# Nanobody variants against a Rap1a immunity protein domain

The site on this target, a Rap1a immunity protein domain-containing protein from Sphingomonadaceae, places hydrophobic helical surface beside both acidic and basic side chains. A binder has to cover the nonpolar patch without burying those charges unpaired. All structures and outcomes here are computed predictions, untested by experiment.

Target sequence: MTRNWWTALFAAAALAPTGALAQDETPSDMQGLALLTSCRAGESGCGAYLQGIVDMMIAQQSVCNPPRYNRHRLRTAYVRWAEVNTYFHDKHMMAGAERAMSETWPCPSNSPR

Starting nanobody: QVQLQESGGGLVQPGGSLRLSCAASGFTFRRYEMYWVRQAPEKGLEWVSTIFPVFTISYYKDSVKGRFTVSRDNAKNTLYLQMNSLKPEDAAQYYCARGKPPGDYIEYRGQGTQVTVSS

Structure prediction before any mutation:
Amino acid sequence: MTRNWWTALFAAAALAPTGALAQDETPSDMQGLALLTSCRAGESGCGAYLQGIVDMMIAQQSVCNPPRYNRHRLRTAYVRWAEVNTYFHDKHMMAGAERAMSETWPCPSNSPR
Amino acid sequence: QVQLQESGGGLVQPGGSLRLSCAASGFTFRRYEMYWVRQAPEKGLEWVSTIFPVFTISYYKDSVKGRFTVSRDNAKNTLYLQMNSLKPEDAAQYYCARGKPPGDYIEYRGQGTQVTVSS
């Protein structure tokens, strides 16, 4: 019931095959799949990257009660999220990382302003 | 209650430019993905652009890429669409919208603002 036409068009239009050469393609090493691969392998770059994402999101008040200095928890949360959110694998890695952190440490939706 | 109010539409010649604005209220704007969609007469709604809330990663329909730029000012709760090099096929009612990835549905949209392109 919640499926609507523009939701389907959004996914198709954003990733439409006709636009692959006309869009700014994210290099494969900056895509979500590359981040996920790095995080699965336990590479230190994964934790460092996710820490930077979370630090900015704390500053922007876009996450609530995240671990401030626990890269293991950030990596674990990202891997768990990214394994099931395959739509983000060919997007810029920041898009999935932002979404993963905000879903794992959400802020109350009834916050005014 | 969620409110979205679009403005900035008008009549422009082909090749011209317009800047649309969308004032948001009733929700924490800085935490939501925002969209621009449009509808021409006798056509369905068409997705135009998406902007993510924190790092502002943006995506565009292929036919507007390079001509349109979406942006947001989270301090002012405002979404923008800069439209350059306008073509007759861009003429439509433009709406800003709030939803969730991966684009499952529009939760809310405004009343829209009309963009008319005529020679």

Numbering is sequential along each chain rather than by an antibody scheme. At the start, binder CDR2 residues F52, P53, V54 and F55 gather around target E98, while CDR1 reaches nearby target loops. Each trial mutates the baseline, the best nanobody so far, and is compared with it.

## Trial 1

In silico, T to Q at position 28, V to I at 54 and P to T at 101 should not appreciably alter affinity. Binder I54 keeps valine's contact with target M57 and its backbone hydrogen bond to target E98. Binder Q28 loses a hydrogen bond to target S111, but new contacts elsewhere may compensate. The baseline stands.

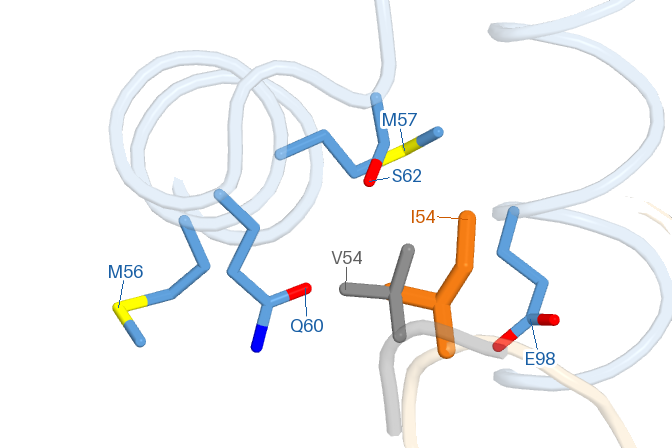
V to I at position 54 (old side chain gray, new orange) beside target M57, S62 and E98 (blue). Each close-up shows one of several predicted models, with close polar atoms joined by dashes; a bond that most other predictions lack is treated as absent in the text.

## Trial 2

Per the model, T to P at position 28, F to Y at 55 and Y to N at 59 probably impair recognition severely. No reliable pose emerges. Baseline F55 lies against target I53, M56, M57 and M94, where a hydroxyl could be costly to bury, though the other mutations may contribute.

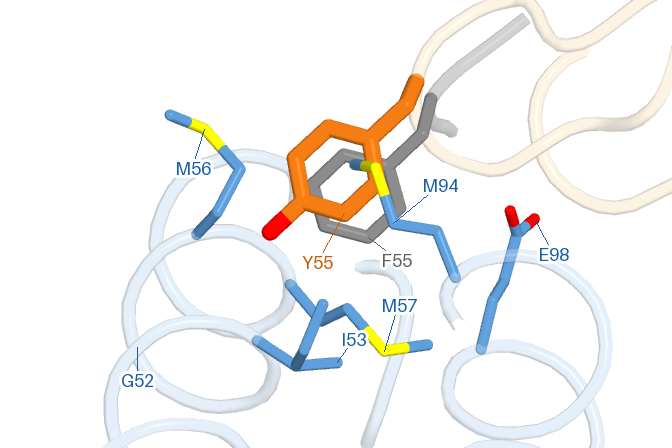
F to Y at position 55, laid onto the baseline pose, with target I53, M56 and M94.

## Trial 3

The predicted outcome of V to R at position 54, P to Y at 102 and D to S at 104 is a large loss of binding. The complex cannot be placed with confidence. Of the replaced residues, only V54 steadily contacts the target, so a long, charged side chain beside target M57 is the likeliest cause.

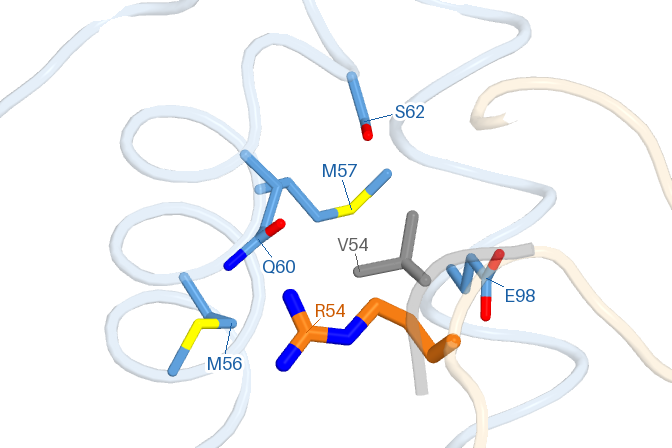
V to R at position 54, laid onto the baseline pose, with target M57, Q60 and E98.

## Trial 4

In silico, T to D at position 28 and F to M at 55 should lower affinity. The binding geometry becomes uncertain. Methionine remains hydrophobic, but its flexible chain may fill the space by target I53 and M94 less well than a ring; the aspartate's effect is not separable.

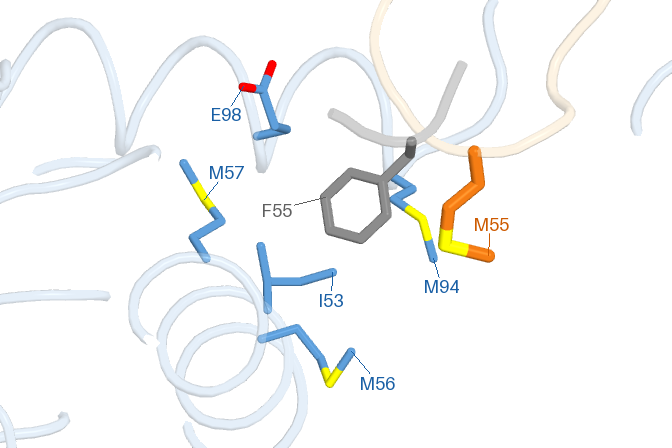
F to M at position 55, with target I53, M56, M57 and M94.

## Trial 5

Per the model, V to L at position 54 and Y to L at 105 probably weaken recognition greatly. There is no dependable pose. Baseline Y105 only grazes target W6, which points toward binder position 54, where leucine lacks the beta branching of valine and isoleucine.

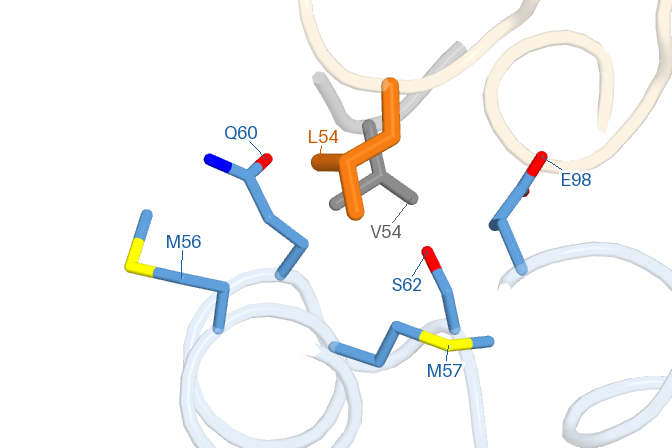
V to L at position 54, with target M57, Q60 and E98.

## Trial 6

The computed outcome of F to Y at position 27 and T to A at 50 is a gain in binding. Neither new residue makes substantial contact, so the effect appears indirect. As the pose shifts, binder I57 meets target A95 and the binder P101 backbone hydrogen bonds to target R99. Both mutations enter the baseline.

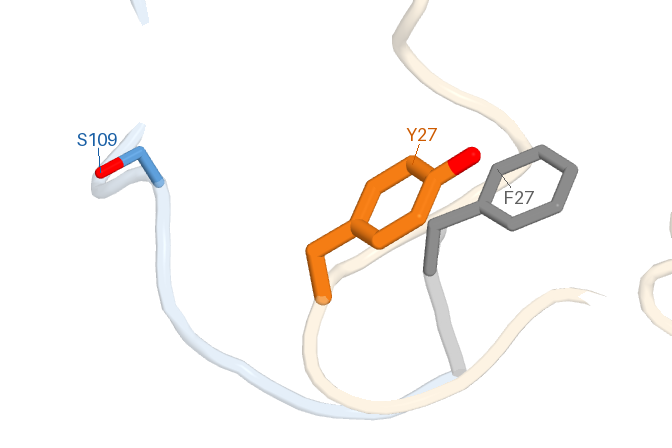
F to Y at position 27, with target S109.

## Trial 7

In silico, Y back to F at position 27, G to R at 99 and E to D at 107 should raise affinity. Where glycine has no steady contact, binder R99 in CDR3 forms a salt bridge with target E103. It also lies against target R99, a like-charge pairing perhaps offset by a new salt bridge from binder D104 to that same arginine. Binder F27 and D107 have no steady partners, making the new arginine the plausible, though unisolated, contributor. All three mutations carry forward.

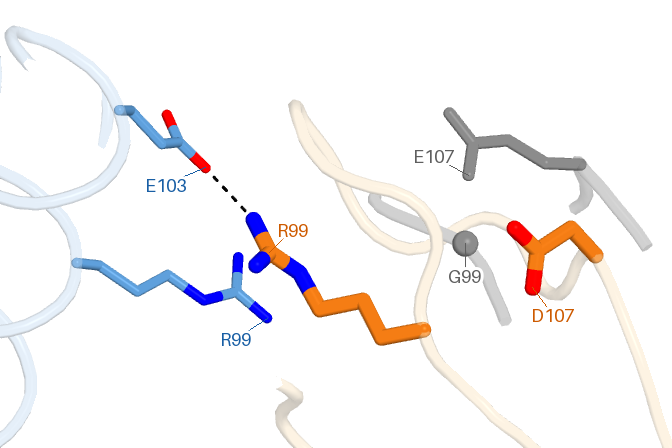
G to R at position 99 and E to D at 107, with target R99 and E103.

## Trial 8

Per the model, F to N at position 55, I to G at 57 and Y to W at 59 probably impair recognition severely. No trustworthy pose results. The first two remove nonpolar side chains covering target M94 and its surroundings, while the third adds bulk where tyrosine meets target F88. Any could contribute.

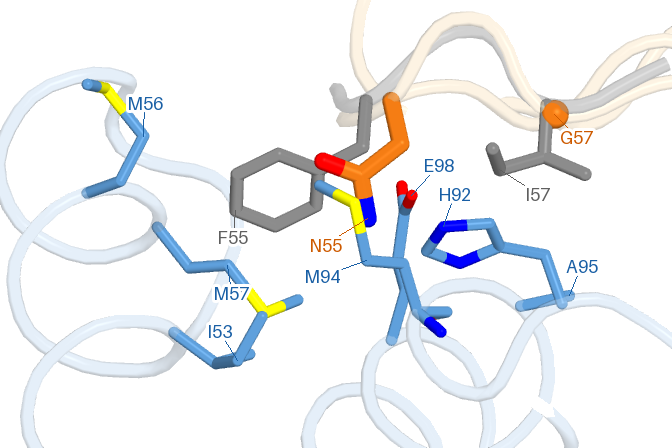
F to N at position 55 and I to G at 57, laid onto the baseline pose, with target M56, M94 and A95.

## Trial 9

The expected outcome of T to P at position 28, F to W at 55 and P to Y at 102 is a large loss of binding. The pose is unresolved. Tryptophan may be too large for the space binder F55 occupies, although the other mutations also replace residues contacting target N110 and E103.

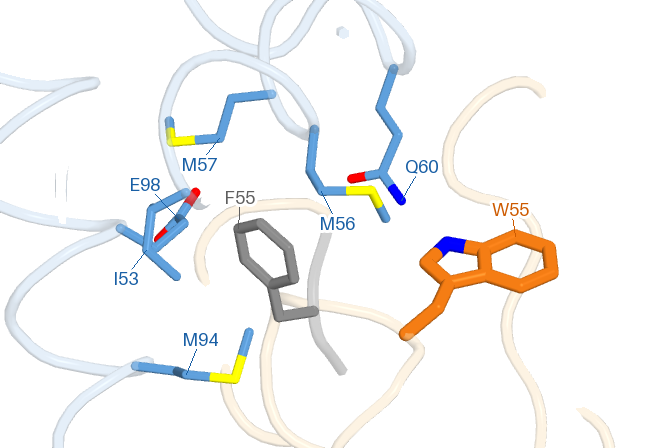
F to W at position 55, with target I53, M56, M57 and M94.

## Trial 10

In silico, A back to T at position 50 and T to K at 56 should raise affinity. Baseline T56 only brushes target E98, and neither new CDR2 residue makes steady contact. Lysine might attract that glutamate at a distance, but the contacts do not explain the gain. Both mutations join the baseline.

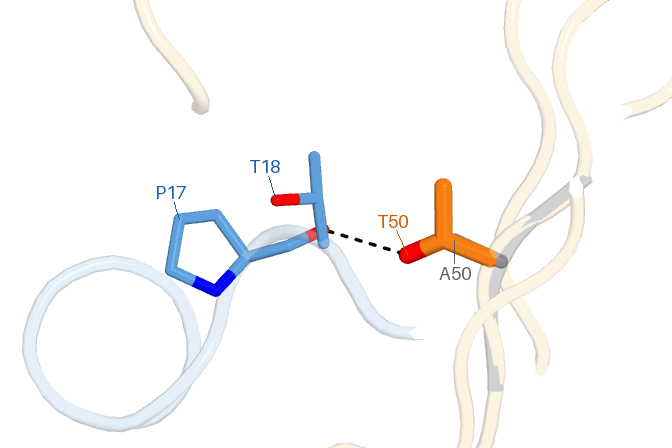
A to T at position 50, with the old binder laid onto the new pose, alongside target P17 and T18.

## Trial 11

Per the model, Y to F at position 35 and F to R at 52 probably weaken recognition greatly. Binder R52 gains a salt bridge with target E98, but loses phenylalanine's contact with target F88 and brings positive charge close to target R99. These costs seem to dominate, since binder position 35 makes only glancing contact either way.

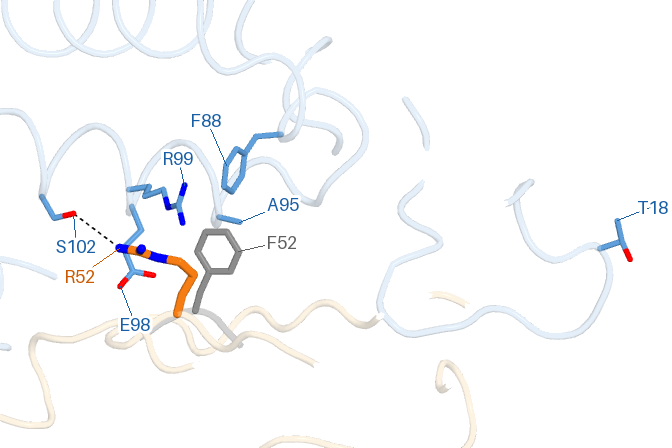
F to R at position 52, with target F88, E98 and R99.

## Trial 12

The predicted outcome of R to A at position 31, I to F at 57 and Y to V at 108 is a large loss of binding. Binder A31 touches target S62 but gives up arginine's hydrogen bond to the target Q61 backbone and its contact with target C107. Binder R30 also loses its bond to target Q60. Weaker CDR1 anchoring is plausible, as is strain from the larger binder F57 against target M94.

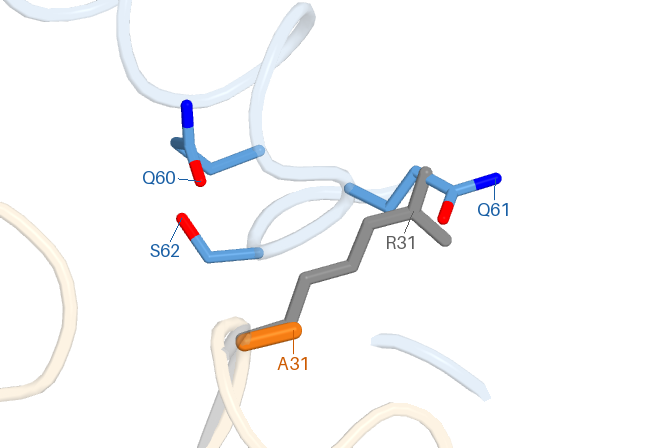
R to A at position 31, with the old binder laid onto the new pose, alongside target Q60, Q61 and S62.

## Trial 13

In silico, F to D at position 52 and S to G at 58 should lower affinity sharply. No convincing pose is found. Aspartate would trade an aromatic contact with target F88 for a negative charge near target E98, a likely repulsion.

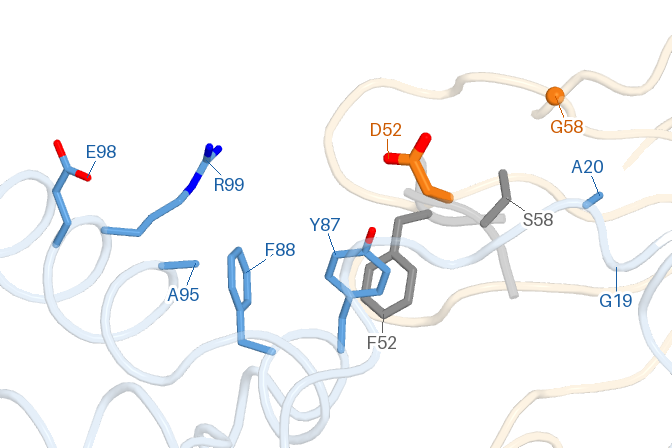
F to D at position 52 and S to G at 58, with target F88, A95 and E98.

## Trial 14

Per the model, G to S at position 103 and D to N at 104 probably leave recognition intact. Binder N104 replaces the salt bridge to target R99 with a hydrogen bond, suggesting that a neutral polar partner suffices. Binder S103 loses only marginal contacts. Neither mutation is kept.

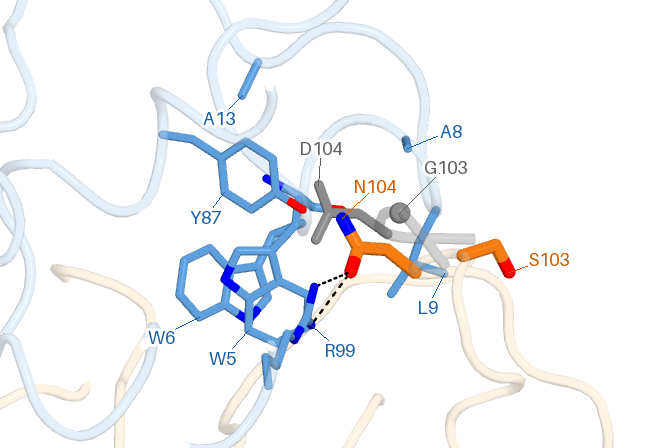
G to S at position 103 and D to N at 104, with target W6, Y87 and R99.

## Trial 15

The computed outcome of T to S at position 28, Y to I at 35 and F to Y at 52 is a large loss of binding. Binder Y52 still meets target F88, A95 and E98, but both it and binder I35 lose touch with target R99. These modest changes do not fully explain the drop.

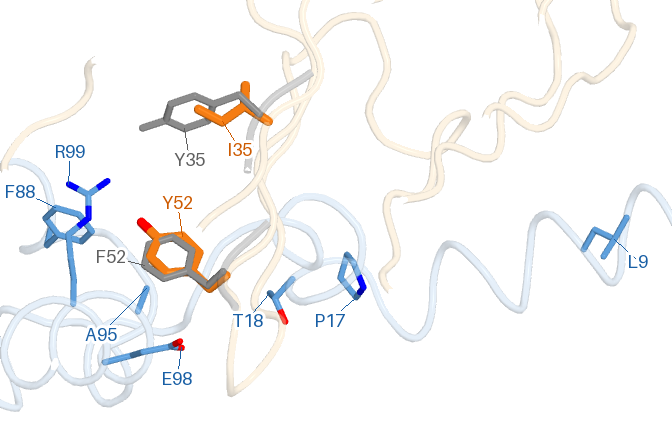
F to Y at position 52 and Y to I at 35, with target F88, E98 and R99.

## Trial 16

In silico, F to Y at position 55, S to Q at 58 and R to Q at 99 should lower affinity sharply. The pose is unreliable. Tyrosine again brings a hydroxyl to the hydrophobic patch, and glutamine cannot form the salt bridge with target E103; either may be responsible.

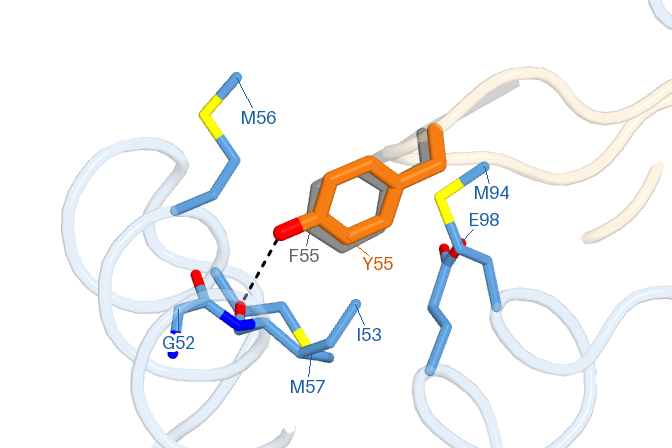
F to Y at position 55, with target I53, M56 and M94.

## Trial 17

Per the model, R to M at position 31 and E to Y at 33 probably impair recognition severely. The variant has no well-defined placement. Baseline R31 hydrogen bonds to the target Q61 backbone and baseline E33 pairs with target R99, so losing these polar CDR1 anchors is a reasonable explanation.

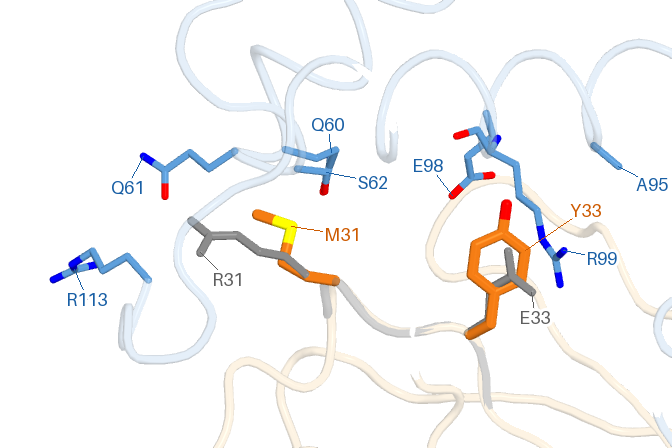
R to M at position 31 and E to Y at 33, laid onto the baseline pose, with target Q61 and R99.

## Trial 18

The expected outcome of S to T at position 58, D to N at 104 and Y to D at 105 is no real change in binding. Binder N104 again hydrogen bonds to target R99 in place of the salt bridge, and the other two positions lack steady contacts before and after. The baseline stands.

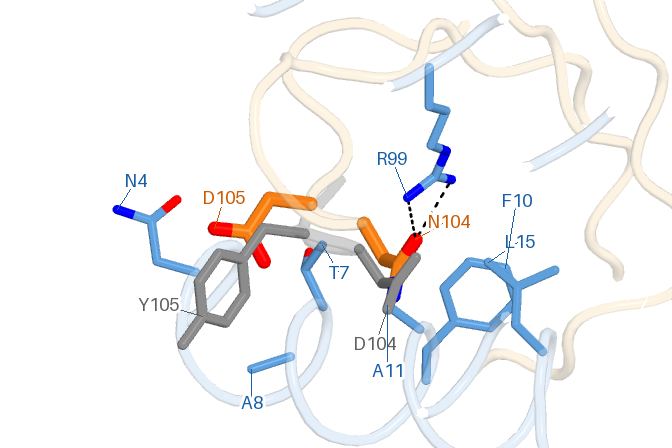
D to N at position 104 and Y to D at 105, with target T7, A11 and R99.

## The resulting design and the target's preferences

The best design comes from trial 10 and is predicted to bind far better than the start. Its net mutations are T to K at position 56, G to R at 99 and E to D at 107.

Final nanobody: QVQLQESGGGLVQPGGSLRLSCAASGFTFRRYEMYWVRQAPEKGLEWVSTIFPVFKISYYKDSVKGRFTVSRDNAKNTLYLQMNSLKPEDAAQYYCARRKPPGDYIDYRGQGTQVTVSS

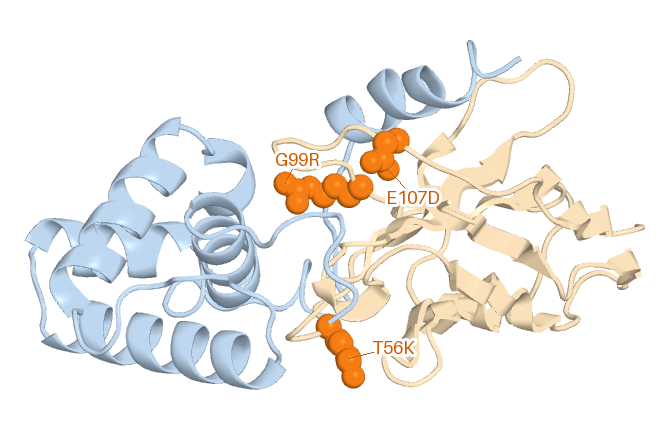
The final complex, with the target pale blue, the binder pale orange and side chains differing from the start as orange spheres.

The predictions favor a closely fitted hydrophobic CDR2: binder F52 against target F88 and A95, binder F55 against target I53, M56 and M94, and binder I57 over target M94 and A95. Binder position 54 appears to suit valine or isoleucine, and its backbone, like that of binder F55, hydrogen bonds to target E98.

Around this core they favor polar partners: binder R30 and R31 for the target backbone near Q61, binder R99 for target E103, and binder E33 plus aspartate or asparagine at 104 for target R99.

Because mutations come in groups, individual penalties remain inferences. Even so, the predictions argue against charge or a hydroxyl at binder position 52, leucine or arginine at 54, any tested replacement of F55, and removal of the charged CDR1 anchors.